Researcher: The target is 3-phospho-D-glycerate guanylyltransferase from Novosphingobium.

Target sequence: MTIWALIPVKARGRGKTRLAPALPPHERDRLVEAMLSRVIEAAAGAVDRTILLGPPRGALPFIFDDGDGLNAALENALAILSRGAPPDRLIVIAGDLPRLDAQDLRQLAALPACTLGIATDRHGTGTNALSLPLPKAAGFRFQYGAGSAGLHRAAAETLGLNAVTITTSGLAKDIDEPADLADAEHLFALAN

Starting minibinder: MSKRVKRIVKKLRKALKEEFPGAKIKIKPDKEDKDFIYLKITVELDGKKLLDTRVKQFSKNKKN

In silico complex, binder last:
Amino acid sequence: MTIWALIPVKARGRGKTRLAPALPPHERDRLVEAMLSRVIEAAAGAVDRTILLGPPRGALPFIFDDGDGLNAALENALAILSRGAPPDRLIVIAGDLPRLDAQDLRQLAALPACTLGIATDRHGTGTNALSLPLPKAAGFRFQYGAGSAGLHRAAAETLGLNAVTITTSGLAKDIDEPADLADAEHLFALAN
Amino acid sequence: MSKRVKRIVKKLRKALKEEFPGAKIKIKPDKEDKDFIYLKITVELDGKKLLDTRVKQFSKNKKN
């Protein structure tokens, strides 16, 4: 059984603009890169191959994103991976999970072949990771945005897959607004 | 090389220059079939290869 991780990334210095009231640009950049590094390390401990989606980061394998937005980029990446020699399972993981460990990802990896896993955010409404059995999920429709957890569950059901929610603190705790920064204190000192 | 792939190569070169400042960047079509093209990427700085890889893309507009 082969399991790959796909991690969407933005260009260096981009993203997390909602943190501007709490963090100056260089501190935001350091936090974003520290969280991404943690997610990559967690994936390396849990999956057979890690691929970035977006601009290159060092020598890491990547699929280049041409800038049509996250859902389109993921659709393209899934199509590219599915029409070659796909893994048995693809885990799509947000890069902003400061508490993520390999054990969290192993729960997503261990799902049965007809099961699609959804890791929600702390509110239960967004999506921080998806575990896609391939080739059965090759037609999966990515619908990141408001209420994405429910939309992704419906998309899985449309494909005849069992959708399950996987909940761990490492998967639920993303950093999107200043109130979330308490979950990232271990990565660097926060202002105050 | 299609118009789409040419646009992707232009954006990819910009992204590689940002990731590897001062490096010599080569991007060449390598292998193509009816569905896919591979772009061979070489990045060198001070005589060292920092990256030597291939990236896969649809050779034309994608079909789901």

Modeller: All structures and outcomes here are computed, so experiments might show something different.

Researcher: The first step is R4N/F36Y. True or false: this variant and the starting design, its parent, bind about equally?

Modeller: False; it is predicted to bind worse. In the binder's first helix, Arg4 only grazes target Asp66 and Asn76, and Asn4 makes no lasting contact. On strand 2, Tyr36 keeps phenylalanine's packing against target Ile80 and Arg83 and adds a hydrogen bond to the Ala79 backbone. Losing a positive charge near Asp66 may outweigh that bond, but neither change is isolated.

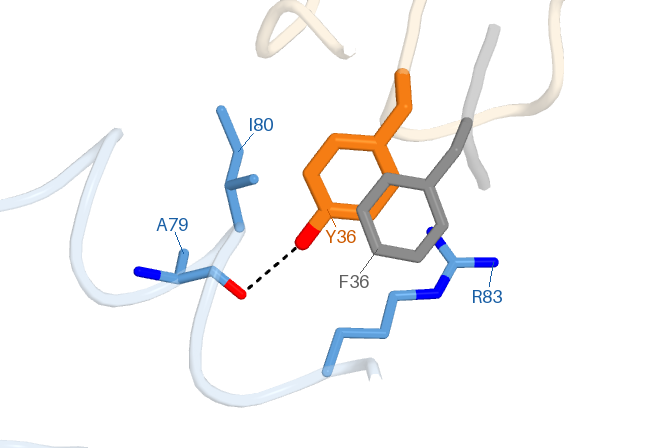
F36Y beside target Ala79, Ile80 and Arg83, with the old side chain gray, the new one orange and target residues blue. Dashes in these pictures mark polar contacts in a single prediction; the text counts only contacts that most of the models share.

Researcher: Would K56E/N64F hold the target more firmly?

Modeller: No, far less firmly in the prediction. On binder strand 3, Glu56 rests against target Ile80 as lysine did, while the binder's last residue stays clear either way. Binder Ala15 loses contact with target Pro56. The charge reversal may matter, but the contacts explain little.

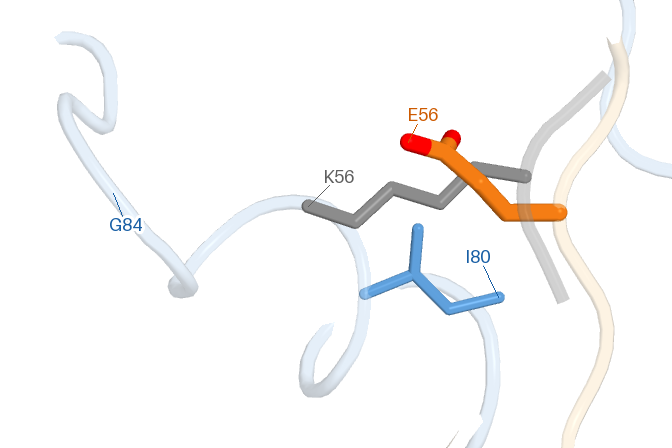
K56E with target Ile80 and Gly84.

Researcher: Characterise the effect of Q57K/F58K.

Modeller: Strongly unfavourable: predicted binding suffers, and no reliable pose emerges. On the parent's strand 3, Gln57 hydrogen-bonds to the backbone of target Phe64, and Phe58 covers target Ala79 and Ile80. Charged lysines probably substitute poorly for both that bond and that hydrophobic packing.

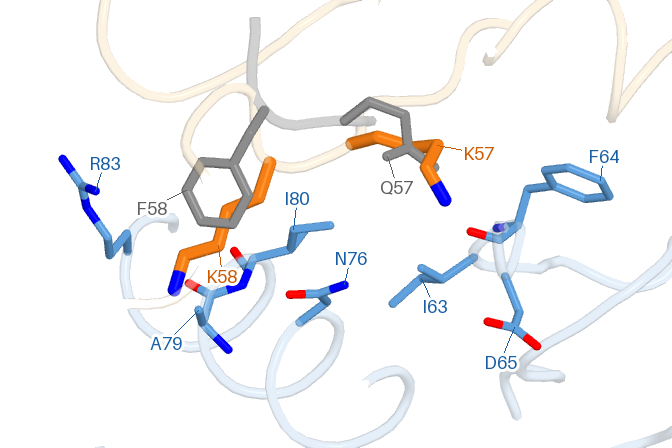
Q57K/F58K laid onto the parent's pose, near target Phe64, Ala79 and Ile80.

Researcher: Is E19K/K56R likely to make the binder stickier?

Modeller: No, it is expected to be much less sticky, with no dependable placement. Glu19, on binder helix 1, forms a salt bridge with target Arg12, lies against Pro56 and Arg57, and hydrogen-bonds to the Gly58 backbone. Lysine there would face two arginines, so repulsion is plausible. K56R keeps the charge beside target Ile80, though its share is unknown.

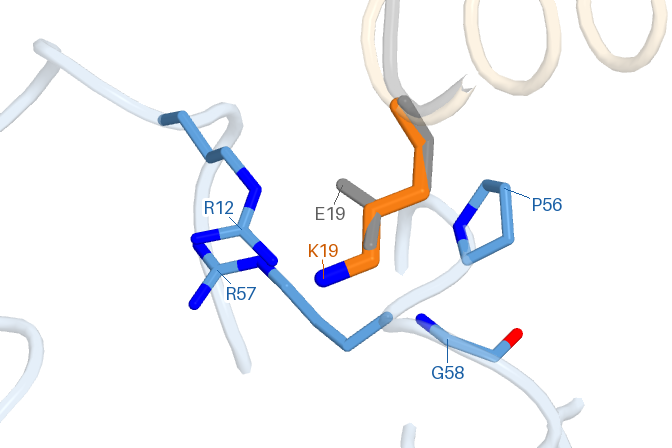
E19K overlaid on the parent's pose, with target Arg12, Pro56, Arg57 and Gly58.

Researcher: Is it true that L51K/F58Y leaves binding unaffected?

Modeller: No, predicted binding drops. On strand 3, Lys51 trades leucine's contact with target Ala59 for packing on Phe62 and a hydrogen bond to the Gly58 backbone. Tyr58 keeps target Ala79 and reaches Asn76 but leaves Ile80. Binder Phe36 and Gln57 also gain packing, yet these additions may not repay putting polar groups on hydrophobic surfaces.

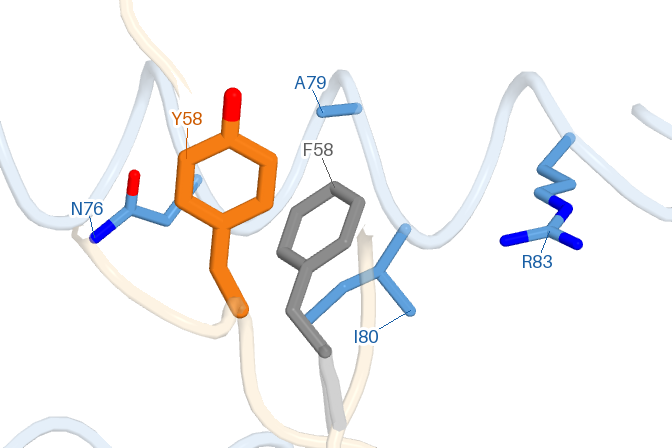
F58Y with target Asn76, Ala79, Ile80 and Arg83.

Researcher: V55I/K56R and the parent bind about equally: true or false?

Modeller: False; the variant is predicted to bind better and becomes the parent. On strand 3, Ile55 meets target Phe62 as valine did, with an extra carbon to bury. Arg56 retains the packing on target Ile80 and adds a hydrogen bond to its backbone. Either could help.

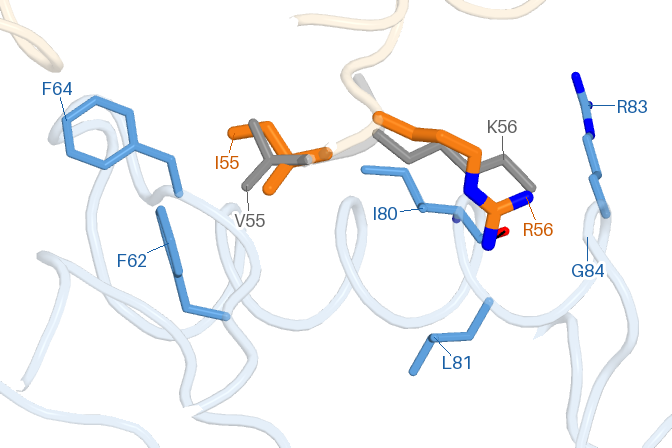
V55I/K56R near target Phe62 and Ile80.

Researcher: Would F20Y give a firmer hold?

Modeller: No, the modelled hold is weaker, so Phe20 stays. This binder loop residue lies against target Gly58, and tyrosine keeps that contact while hydrogen-bonding to the glycine's backbone. The hydroxyl may pay more to shed water than the bond returns.

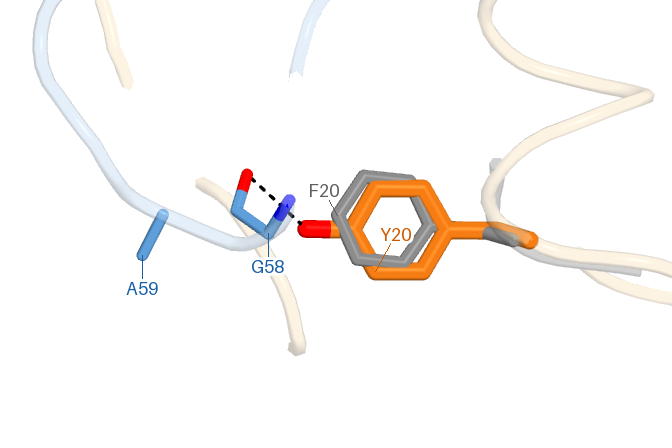
F20Y with target Gly58 and Ala59.

Researcher: How would you characterise F58L?

Modeller: Favourable: predicted binding improves, and this is the new parent. Phenylalanine touches target Ala79 and Ile80, whereas leucine also reaches Asn76 and Arg83. A smaller, branched side chain seems to fit this helix better than a flat ring. The gain comes although binder Ile8 loses target Phe64 and Asp66, and Arg56 loses its hydrogen bond.

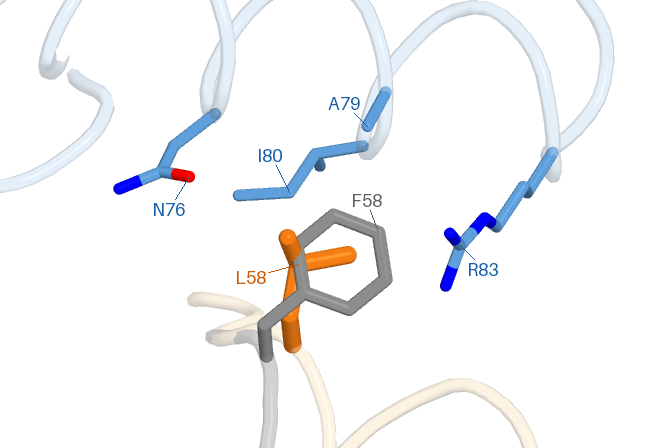
F58L against target Asn76, Ala79, Ile80 and Arg83.

Researcher: Is I37V likely to add stickiness?

Modeller: No, predicted binding is about unchanged, and the parent stays. Neither side chain at this strand 2 position steadily touches the target, so trimming a carbon presumably matters little.

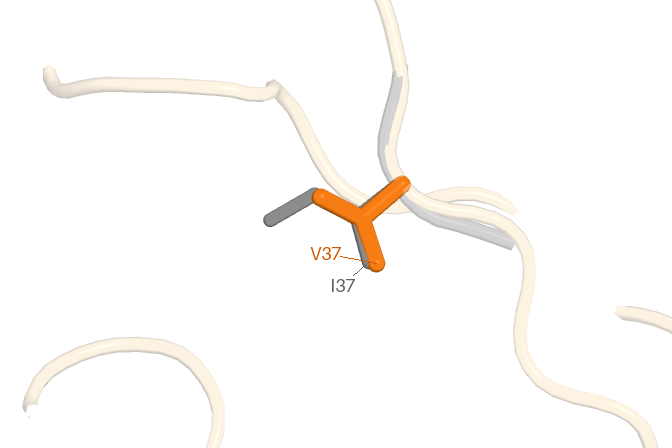
I37V, with no target residue close enough to draw.

Researcher: Would L58K leave binding unaffected?

Modeller: No, predicted binding falls sharply, and the pose becomes uncertain. Lysine replaces leucine's packing along the target helix with a charge near hydrophobic Ala79 and Ile80 and positive Arg83. This single change suggests that Lys58 could also account for the Q57K/F58K result.

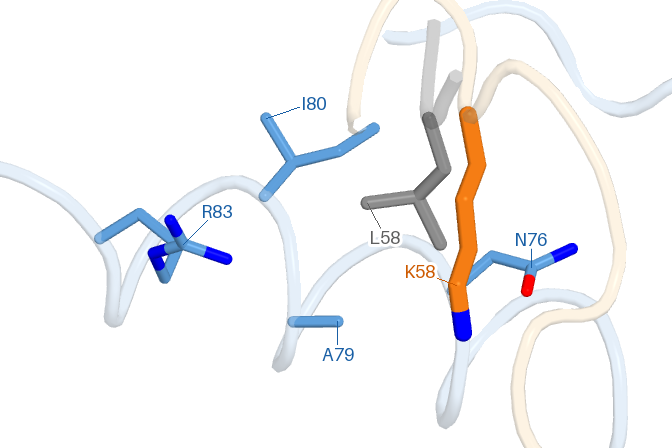
L58K with target Asn76, Ala79, Ile80 and Arg83.

Researcher: True or false: Q57I/N61K binds about as well as the parent?

Modeller: False; it is predicted to bind better, and both changes carry forward. By now binder Gln57 only brushes target Phe64 and Ile80, and Ile57 only brushes Ile80. In the binder's terminal loop, Asn61 has no regular partner, while Lys61 forms a salt bridge with target Asp68. That bridge is the visible gain, though isoleucine, which suits strands, may contribute.

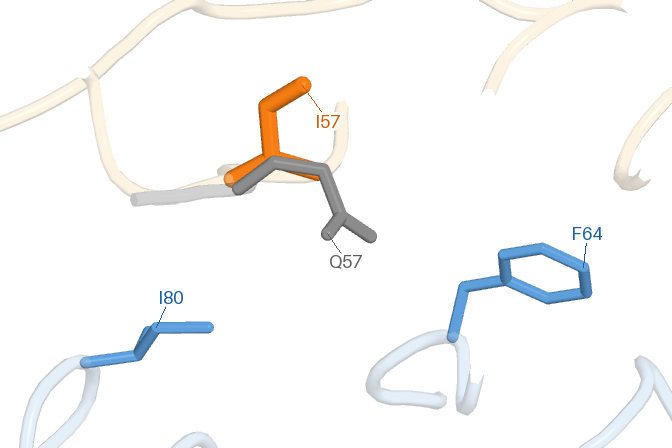
Q57I near target Phe64 and Ile80.

Researcher: Would the binder grip harder with E19M/L58W?

Modeller: No, the computed grip is far weaker, with no trustworthy pose. Methionine cannot reproduce Glu19's salt bridge to target Arg12, and tryptophan may be too bulky where Leu58 meets target Ala79, Ile80 and Arg83. Either could be responsible.

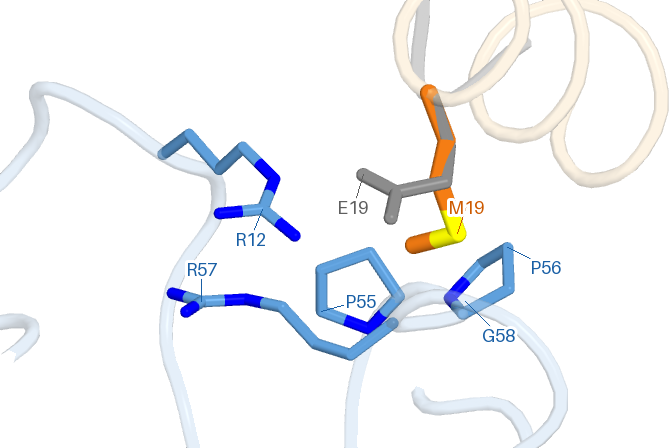
E19M placed on the parent's pose, near target Arg12, Pro56, Arg57 and Gly58.

Researcher: What is the effect of L12F?

Modeller: Very unfavourable for predicted binding. Leu12, on helix 1, sits against target Phe62 and Phe64. Phenylalanine keeps both and adds Pro56, but binder Ala15 loses target Pro56 and Phe64, and Lys11 stops packing on target Asp66. The larger ring probably props the helix away from the surface.

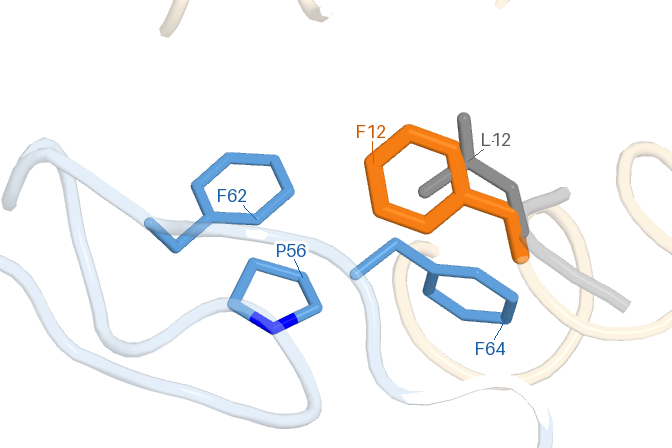
L12F with target Pro56, Phe62 and Phe64.

Researcher: Is L51F likely to be stickier?

Modeller: No, it is predicted to be less sticky. Phe51 keeps leucine's contact with target Ala59 and reaches Phe62, while binder Ala15 parts from target Phe64. Lys51 also reached Phe62 in a weaker variant, so extending this side chain may disturb the neighbouring fit.

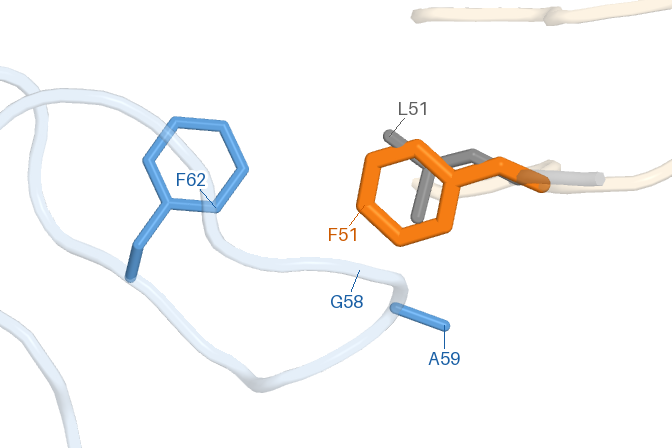
L51F with target Gly58, Ala59 and Phe62.

Researcher: Is it true that R7K/L12F leaves binding as it is?

Modeller: No, predicted binding drops steeply. Position 7, on binder helix 1, has no stable target contact as arginine or lysine. Phe12 again adds target Pro56 while Lys11 and Ala15 lose the same packing, and Leu58's added contact with target Asn76 brings no rescue. L12F alone does similar damage, making it the likely cause.

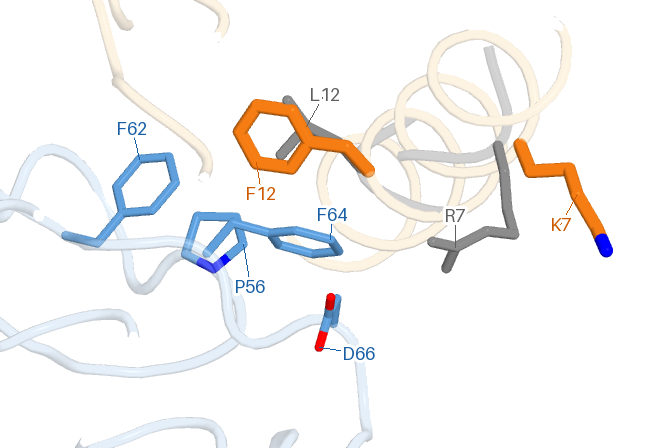
R7K/L12F with target Pro56, Phe62, Phe64 and Asp66.

Researcher: Which design is best overall?

Modeller: The one carrying V55I/K56R/Q57I/F58L/N61K, predicted to bind far better than the start, with a confidently modelled interface.

Its sequence is: MSKRVKRIVKKLRKALKEEFPGAKIKIKPDKEDKDFIYLKITVELDGKKLLDTRIRILSKKKKN

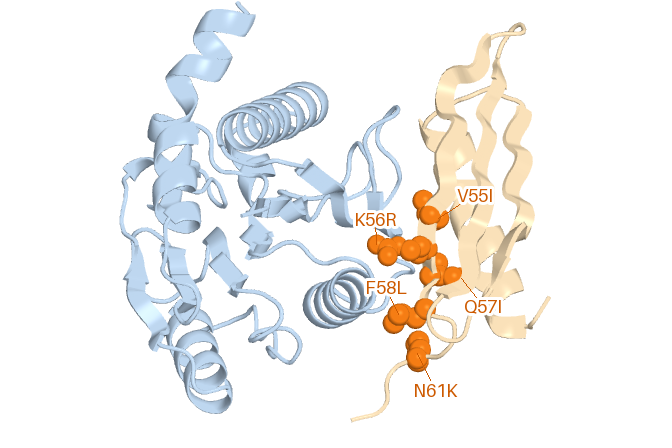
The final complex, with the target pale blue, the binder pale orange and side chains that differ from the start as orange spheres.

Researcher: What does this target want from a binder?

Modeller: The predictions favour closely fitted hydrophobic side chains on two patches. Target Pro56, Phe62 and Phe64 are covered by binder Ile8, Lys11, Leu12, Ala15, Leu16 and Ile55, with Leu51 and Phe20 on the adjoining Ala59 and Gly58. The target helix bearing Ala79, Ile80 and Arg83 takes binder Phe36, Arg56 and Leu58, with leucine preferred to phenylalanine at 58.

They also favour complementary charges, binder Glu19 for target Arg12 and binder Lys61 for target Asp68, though neither is tested alone. They disfavour phenylalanine at binder positions 12 and 51, tyrosine at 20 and lysine at 58, and, less certainly, losing the acid at 19 or adding one at 56. An extra contact or hydrogen bond is no guarantee of better predicted binding, especially when neighbouring residues lose their packing.